# Design review: an antibody Fv against PF0239

The target is UPF0147 protein PF0239 from *Pyrococcus furiosus*.

Target sequence: MIVEVVVMTNIEERINQIIQVLREQVVQDTAVPRNIRRAAEQAIEALQNKEKEPAVRAADAIAILEEISEDPNMPLHTRTIIWEVLGALEQIK

Starting Fv, with each chain numbered sequentially: VH: QVQLVQSGAEVKKPGASVKVSCKAFGYTQTPDFTHWVRQAPGQGLEWVGWISYLFGHANYAQKFQGRVTMTRDTSISTAYMELSRLRSDDTAVYYCARNTNPGFLLAIWGQGTMVTVSS VL: DIQMTQSPSSVSASVGDRVTIACRASESIHKYLNWYQQRPGKAPQLLIYAADKLESGVPSRFSGSGSGTDFTLTINSLQPEDFATYYCQQSHEFPLTFGGGTKLEIK

Modelled complex:
């Protein structure tokens, strides 16, 4: 129905915003440790998997990012971005 | 051609609140943070906090926790800082600043908003 | 909180001089140090980031060096427009903190 389509569109827009953040602020920042950049790439791939529902995509991305979220070698700006992204993903149910 | 334009000067009495705005022009969509930094007359720079422009999450320096609220309205590209229970040592120029690259590089600054607190 | 200590608090110099400003962090901040210039009545402007990288459009007479706890900003061949106050700022941890500033006065 129209309501479901509108809700899915707003959720997909939110997912695309999260993907943009991860790409621009983590993946493309060569000062970020390689394992963290790779986790961000894997999270993007999980979020782009249109064969799954948005909530499943978000849960998969959360699992990937939580594995690196406590890495003591993560720069402050990157850790802040990852925590912001995790918070945003948790709102996708 | 990125520019931050802040609201005008304010004169307040002790105990009042002030809300300063910071409107962005020329921005493309970016996952930026808006920082607020203040400077008392003749003094140095002091970081107040930041807000995630895209996500709306805010983080404050401990000194201001409980008295400051940062918000934003993405539909008009504007960030806000509200400081309550004003006292005379809150007299300062309040700047907004945003980064244009990854990290906390405060590369783009607003013109500043003078807030004067006097009885 | 990481305390940032600048020295000197002020300096007088002539056009053409070489000026060096020091900044010390209370604990290691690696290379997460930025330098700003603030002209009277104006907002700060970013000069140097990551301790030694020039921001776009900044004249090459400005340079930064250091890592860990000890950092310097150097201005080679001082120009009249360099009359300003200079601040260092760490971005290693929250809260972001600034040095107390160094006021550069032209003789």
């Amino acid at each position: 129905m129209i309501v479901e389509v509108v809700v899915m569109t707003n959720i997909e827009e939110r997912i695309n915003q999260i993907i943009q953040v991860l790409r621009e602020q983590v993946v493309q920042d060569t000062a970020v440790p390689r394992n963290i950049r790779r986790a961000a790439e894997q999270a993007i791939e999980a979020l782009q998997n249109k064969e799954k529902e948005p909530a499943v995509r978000a849960a998969d991305a959360i699992a990937i990012l939580e594995e690196i979220s406590e890495d003591p070698n993560m720069p402050l700006h990157t850790r802040t971005i990852i925590w912001e992204v995790l918070g945003a993903l948790e709102q996708i149910k | 051609q990125v520019q931050l334009v802040q609201s005008g000067a304010e004169v307040k009495k002790p105990g009042a609140s002030v809300k300063v705005s910071c409107k962005a022009f020329g921005y493309t969509q970016t996952p930026d943070f808006t920082h607020w930094v203040r400077q008392a007359p003749g003094q140095g720079l002091e970081w107040v906090g930041w807000i995630s422009y895209l996500f709306g999450h805010a983080n404050y320096a401990q000194k201001f926790q409980g008295r400051v609220t940062m918000t934003r309205d993405t539909s008009i590209s504007t960030a806000y800082m509200e400081l309550s229970r004003l006292r005379s040592d809150d007299t300062a120029v309040y700047y907004c600043a945003r980064n244009t690259n990854p990290g906390f590089l405060l590369a783009i600054w607003g013109q500043g908003t003078m807030v004067t607190v006097s009885s | 909180d990481i305390q940032m200590t600048q020295s000197p608090s002020s300096v007088s110099a002539s056009v053409g001089d070489r000026v060096t400003i020091a900044c010390r962090a209370s604990e290691s901040i690696h290379k997460y140090l930025n330098w700003y210039q603030q002209r009277p009545g104006k907002a700060p402007q970013l000069l140097i980031y990551a301790a030694d990288k020039l921001e776009s459009g900044v004249p090459s007479r400005f340079s930064g060096s250091g890592s860990g706890t000890d950092f310097t900003l150097t201005i080679n061949s001082l120009q009249p427009e360099d009359f300003a106050t200079y601040y260092c700022q760490q971005s290693h941890e929250f809260p972001l903190t600034f040095g107390g500033g160094t006021k550069l006065e032209i003789k």

All structures and outcomes here come from computed predictions of the interface, and none from measurement.

## 1. Heavy F33K+G103L

Heavy Phe33 rests against target Thr80 and Ile81, while heavy Gly103 grazes target His77. With lysine and leucine in their places, computed binding is about level, and the starting design remains the incumbent. The model cannot place this mutant reliably, so the tie is weak evidence that either substitution is tolerated.

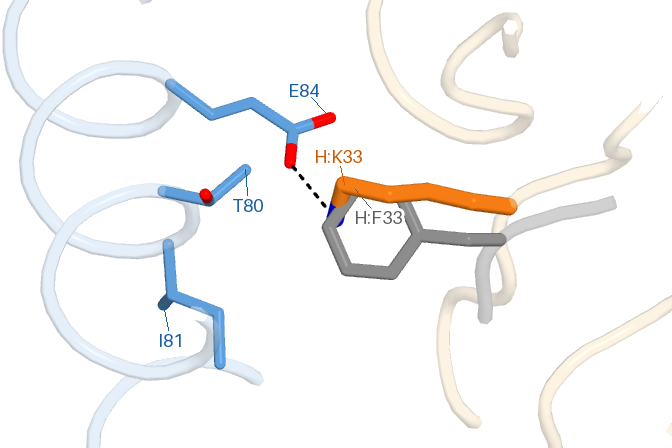
Heavy F33K, with the old side chain in gray, the new one in orange, and target Thr80, Ile81 and Glu84 in blue. Throughout, dashed lines are the polar contacts of just the one model drawn; some don't hold up in repeat predictions, and the text doesn't count them.

## 2. Heavy S52N

Heavy Ser52, in CDR-H2, only just reaches target Glu84. Asparagine is expected to help slightly, and this mutant becomes the incumbent. Asn52 hydrogen-bonds to Glu84, probably because its longer side chain brings a donor closer to the carboxylate. Heavy Trp50 loses its contact with that same glutamate.

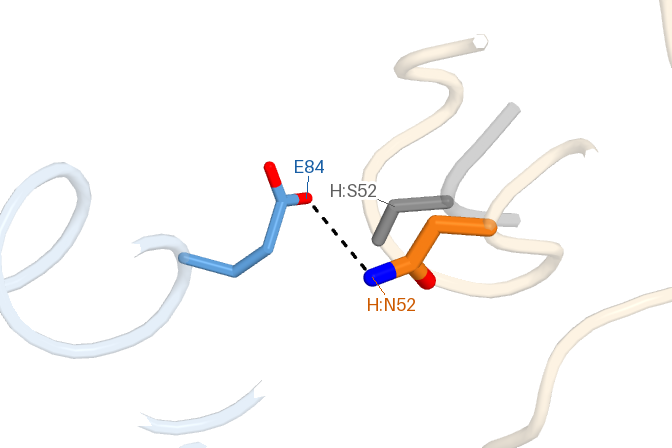
Heavy S52N beside target Glu84.

## 3. Heavy H57I+F104Y

Heavy His57 in CDR-H2 lies against target Glu84 and hydrogen-bonds to it, and heavy Phe104 in CDR-H3 contacts target His77. Computed binding goes up, and both substitutions are carried forward.

Ile57 keeps the Glu84 contact without the hydrogen bond, while Tyr104 touches target Ala31 as well as His77. Heavy Trp50 gains target Leu76, and heavy Pro31 loses target Val21. Heavy Asp32 meets target Gln25 but also nears the like charge of target Asp29. Broader packing may outweigh these costs, though neither substitution can be credited alone.

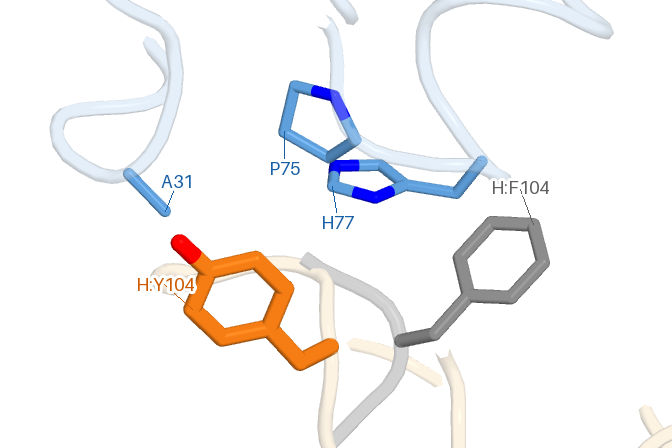
Heavy F104Y near target Ala31, Pro75 and His77, with the old binder laid onto the new pose.

## 4. Heavy N101L

In CDR-H3, heavy Asn101 hydrogen-bonds to the backbone of target Gln28 and touches Asp29. Leucine leaves computed binding essentially unchanged and is not kept. It packs against both residues without the bond. Heavy Pro31 and Tyr104 gain hydrogen bonds to target Gln25, while heavy Asp32 withdraws from Gln25 and Asp29, so gains and losses may cancel.

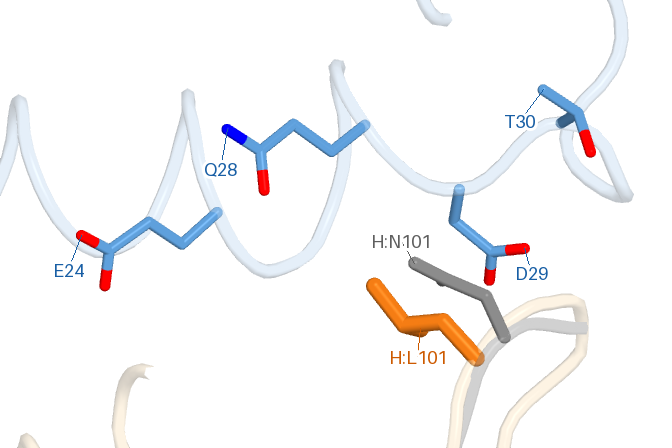
Heavy N101L with target Glu24, Gln28, Asp29 and Thr30.

## 5. Heavy G103S + light E93W

The backbone of heavy Gly103 hydrogen-bonds to target Asp29, and light Glu93 in CDR-L3 brushes target Leu76. The pair is computed to be strongly unfavorable, so the incumbent stands. No dependable pose emerges. Serine might distort CDR-H3, or tryptophan might be too bulky, but the effects cannot be separated.

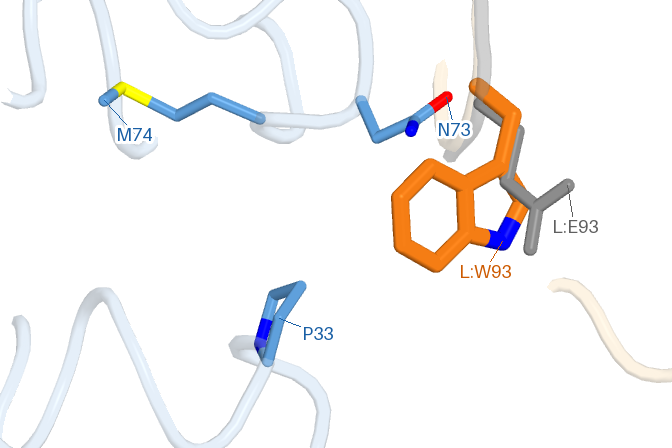
Light E93W with target Pro33, Asn73 and Met74, the old binder superposed on the new pose.

## 6. Heavy F33Y

Heavy Phe33, in CDR-H1, sits against His77, Thr80 and Ile81 on a target helix. The tyrosine mutant is far less likely to bind, by the model, and is set aside. Its placement is uncertain. Since only a hydroxyl is added, the site plausibly lacks either the room or a hydrogen-bond partner for it.

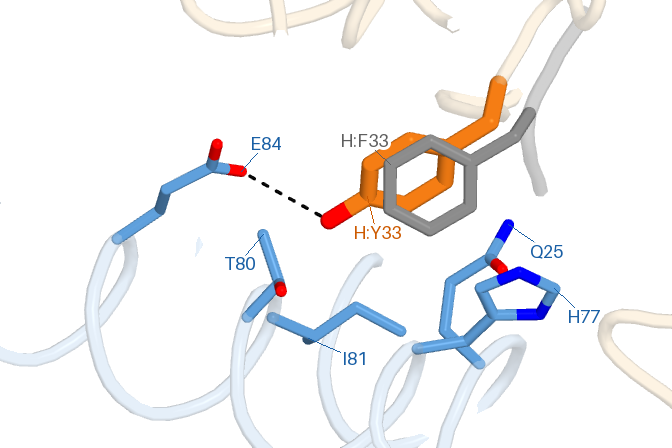
Heavy F33Y among target Gln25, His77, Thr80, Ile81 and Glu84.

## 7. Light Y32V+E93I

Light Tyr32 in CDR-L1 leans on target Pro75, and light Glu93 has marginal contact with target Leu76. Computed binding goes down sharply, and neither substitution is kept. The model settles on no clear arrangement. Aromatic rings pack well against proline, so losing Tyr32 is a reasonable suspect, although E93I may contribute.

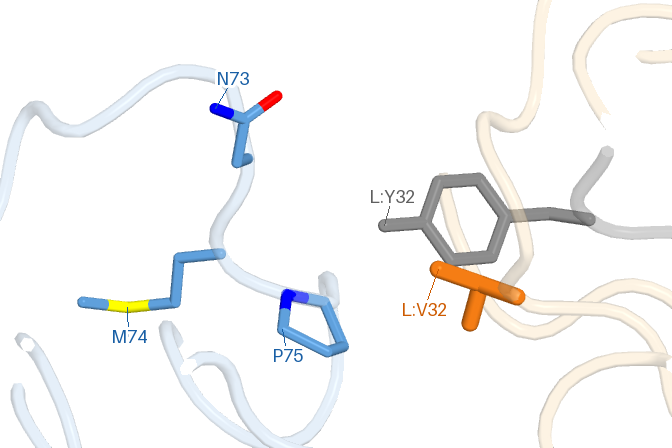
Light Y32V near target Asn73, Met74 and Pro75.

## 8. Heavy W50N+G103T

Heavy Trp50 in CDR-H2 spans target Leu76, His77 and Thr80, while heavy Gly103 makes its backbone bond to target Asp29. These substitutions are expected to hurt and are dropped. Neither new residue holds a steady target contact, and heavy Leu54 loses its hold on target Gln17 and Gln20. Light Phe94 picks up target Thr80, apparently too little to compensate.

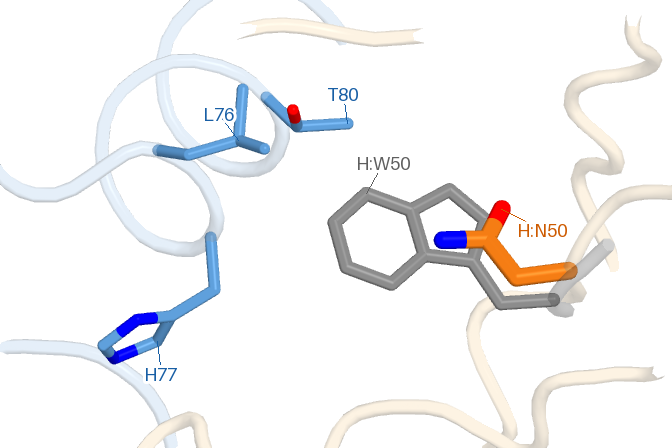
Heavy W50N with target Leu76, His77 and Thr80.

## 9. Heavy F55I

Heavy Phe55 in CDR-H2 bridges two stretches of the target, touching Gln17, Ile18 and Val21 on one and Glu84, Val85 and Ala88 on the other. Isoleucine is computed to be very unfavorable, leaving the incumbent in place. The mutant has no trustworthy pose. Hydrophobicity alone seems insufficient here, perhaps because a shorter, branched side chain cannot span both stretches.

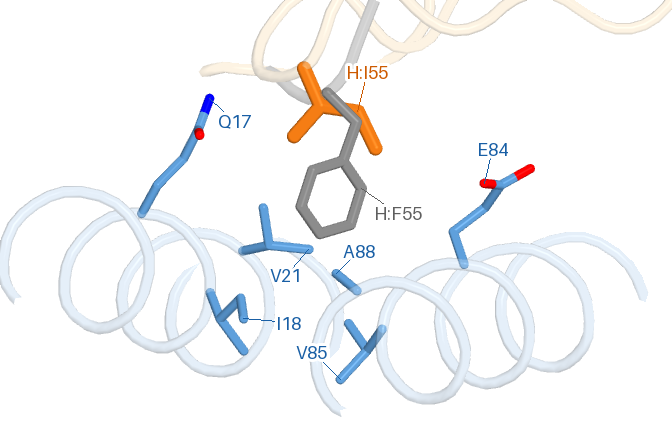
Heavy F55I with target Gln17, Ile18, Val21, Glu84, Val85 and Ala88.

## 10. Heavy P102V

Heavy Pro102 in CDR-H3 touches target Ala31. With valine, computed binding goes down, and the incumbent stays. Val102 still touches Ala31, but the backbone bond of heavy Gly103 shifts from target Asp29 to His77. Heavy Trp50 also loses target Leu76, and heavy Phe55 loses target Ile18. Valine may reshape the loop enough to disturb packing elsewhere.

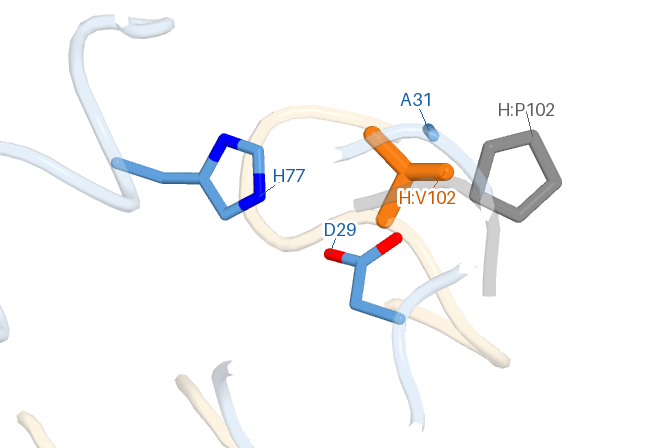
Heavy P102V beside target Asp29, Ala31 and His77.

## 11. Heavy G103N + light F94I

Heavy Gly103 bonds through its backbone to target Asp29, and light Phe94 in CDR-L3 covers target Leu76. By the model, this mutant is much less likely to bind, and it is not retained. Its contacts cannot be assigned with confidence. Losing glycine's backbone freedom, the aromatic ring, or both could be responsible.

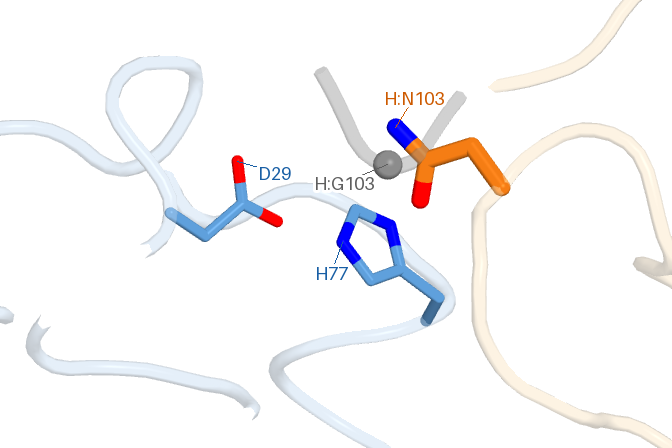
Heavy G103N with target Asp29 and His77.

## 12. Heavy L54I + light H92S

Heavy Leu54 in CDR-H2 makes a backbone hydrogen bond to target Gln17 and lies along Gln20, Val21 and Gln25. Light His92 in CDR-L3 skims target Leu76 and Arg79. The pair is computed to be roughly neutral, so the incumbent is unchanged.

Ile54 reproduces the leucine's contacts, which suggests some latitude in aliphatic shape, and the Ser92 backbone bonds to Arg79. Heavy Tyr104 gains hydrogen bonds to target Gln25 and Asp29 as heavy Gly103 loses its own to Asp29, possibly an even trade.

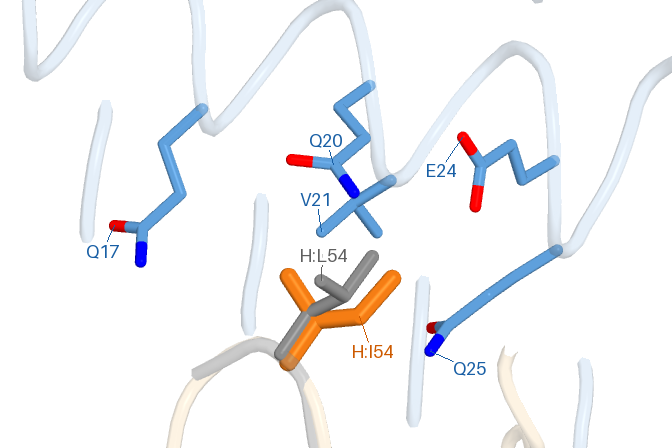
Heavy L54I with target Gln17, Gln20, Val21, Glu24 and Gln25.

## 13. Heavy F55Q+N101S

Heavy Phe55 occupies the patch around target Ile18, Val21 and Val85, and heavy Asn101 bonds to the backbone of target Gln28. The substitutions are expected to hurt badly and are discarded. No reliable pose is found. Glutamine probably suits this largely nonpolar patch poorly, and like isoleucine it lacks the ring, though N101S may add to the loss.

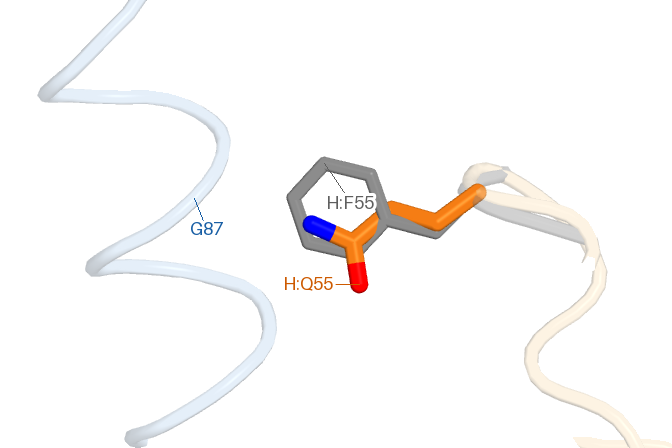
Heavy F55Q near target Gly87, with the old binder overlaid on the new pose.

## 14. Light Y32I+S91I

Light Tyr32 contacts target Pro75, while light Ser91 in CDR-L3 scarcely reaches target Leu76. With two isoleucines, computed binding goes down steeply, and the incumbent holds. The binding geometry is unresolved. The result again points toward Tyr32, but crowding at light position 91 could also explain it.

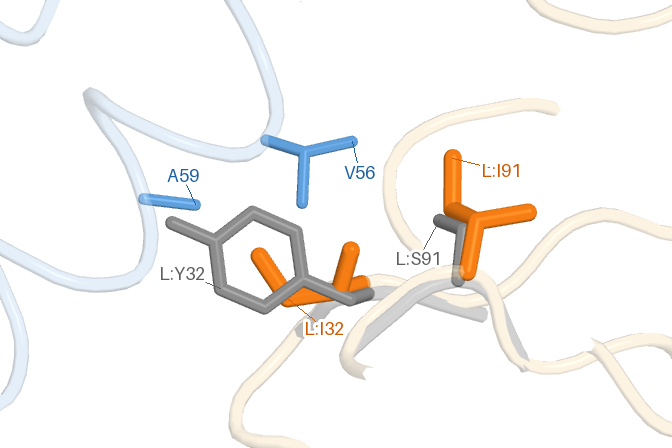
Light Y32I+S91I with target Val56 and Ala59, the old binder laid onto the new pose.

## 15. Heavy T30N+P102H

Heavy Thr30 in CDR-H1 makes glancing contact with target Glu24, and heavy Pro102 rests on target Ala31. This combination is computed to be favorable and becomes the incumbent.

Asn30 hydrogen-bonds to Glu24, His102 only grazes Ala31, and heavy Asn52 loses packing against target Glu84 while still bonding to it. The new amide-to-carboxylate bond is a plausible source of the gain, but no mutant isolates it. Despite the valine result, proline appears replaceable at heavy 102 in this setting.

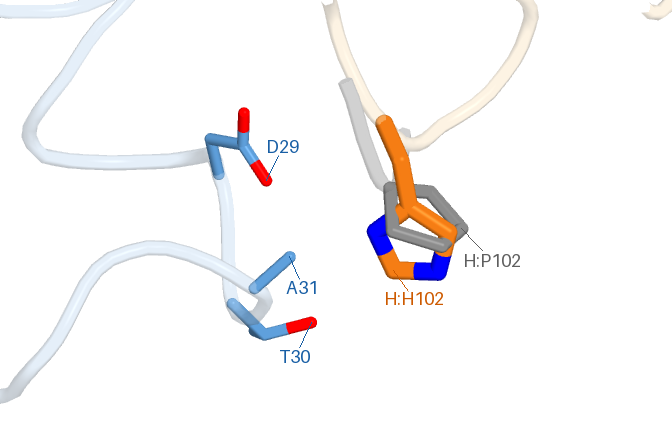
Heavy P102H beside target Asp29, Thr30 and Ala31.

## 16. Heavy F33Y+Y53K

Heavy Phe33 still meets target His77, Thr80 and Ile81, whereas heavy Tyr53 in CDR-H2 has no consistent target contact. The model makes this mutant far less likely to bind, and it is dropped. It has no convincing pose. F33Y could account for the loss, as it does alone in mutant 6, so little is learned about Lys53.

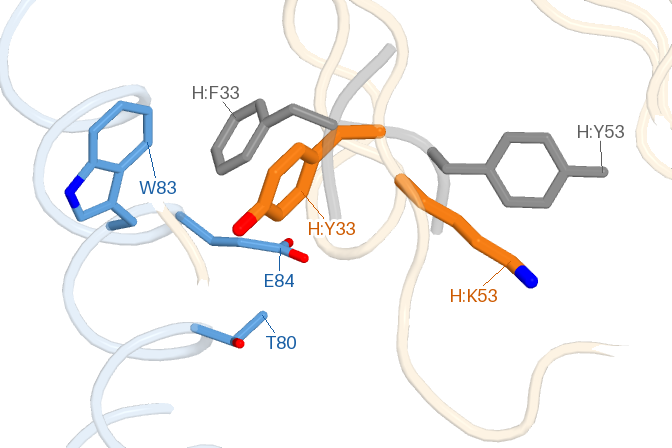
Heavy F33Y+Y53K with target Thr80, Trp83 and Glu84, the old binder superposed on the new pose.

## 17. Heavy F33L+G103T

Heavy Phe33 packs against target His77, Thr80 and Ile81, and heavy Gly103 now only brushes target Asp29 and His77. Replacing both is computed to be highly unfavorable, so the incumbent remains. The complex is too uncertain to read. Leucine may fail to match the flat ring, and threonine may strain CDR-H3.

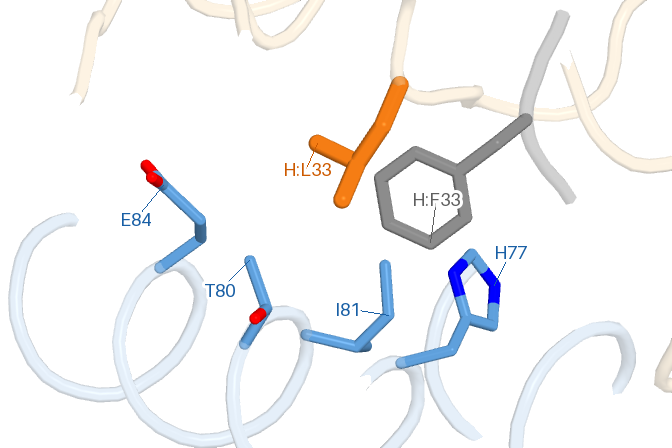
Heavy F33L among target His77, Thr80, Ile81 and Glu84.

## 18. Heavy F33Y+N101L

Heavy Phe33 has the same helical contacts, and heavy Asn101 now lightly touches target Asp29. Computed binding goes far down, and the mutant is not kept. The model offers no secure pose. Since N101L alone is neutral on an earlier incumbent, where F33Y alone is strongly unfavorable, the tyrosine is the likelier cause.

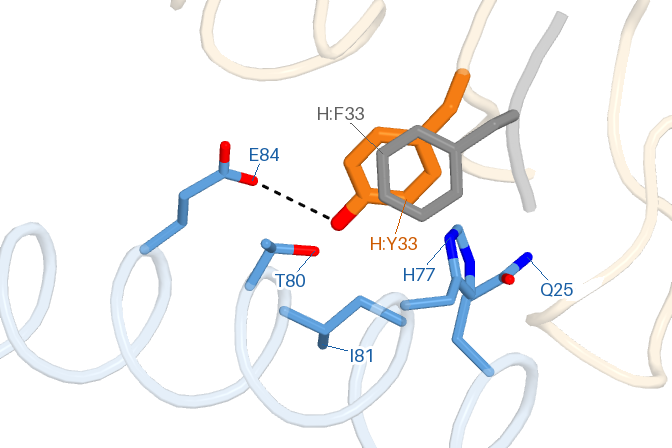
Heavy F33Y with target Gln25, His77, Thr80, Ile81 and Glu84.

## Final design and what the predictions favor

The best design is mutant 15, which carries heavy T30N+S52N+H57I+P102H+F104Y. By the model it is far more likely to bind than the starting Fv, and its interface is predicted with moderate confidence.

Final sequence: VH: QVQLVQSGAEVKKPGASVKVSCKAFGYTQNPDFTHWVRQAPGQGLEWVGWINYLFGIANYAQKFQGRVTMTRDTSISTAYMELSRLRSDDTAVYYCARNTNHGYLLAIWGQGTMVTVSS VL: DIQMTQSPSSVSASVGDRVTIACRASESIHKYLNWYQQRPGKAPQLLIYAADKLESGVPSRFSGSGSGTDFTLTINSLQPEDFATYYCQQSHEFPLTFGGGTKLEIK

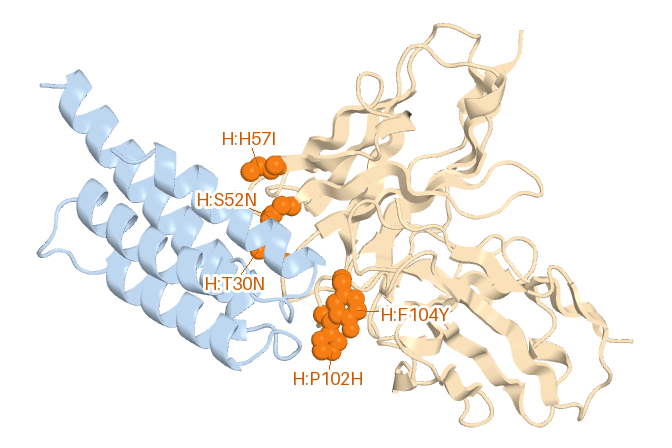
The whole final complex, with the target in pale blue, the binder in pale orange and side chains that differ from the start as orange spheres.

The predictions favor an aromatic core against the target's helices. The clearest cases are heavy Phe33, on target His77, Thr80 and Ile81, and heavy Phe55, among target Ile18, Val21 and Val85. At each, even a conservative single substitution sharply lowers computed binding. Heavy Trp50 and light Phe94 on target Leu76, and light Tyr32 on target Pro75, also look worth keeping, though that evidence comes from paired substitutions.

Around this core, the model favors hydrogen-bond donors that reach the target's glutamates: heavy Asn52 for Glu84 and, less certainly, heavy Asn30 for Glu24. Heavy Ile57, His102 and Tyr104 belong to favorable pairs, with their individual contributions unknown. Heavy 54 appears to accept leucine or isoleucine, and light Glu93 forms a predicted salt bridge with target Arg79 in the final design.

The predictions argue against tyrosine at heavy 33, removing the ring at heavy 55, and valine at heavy 102. Glycine remains the cautious choice at heavy 103, since no mutant replacing it improves computed binding, although it is never changed alone.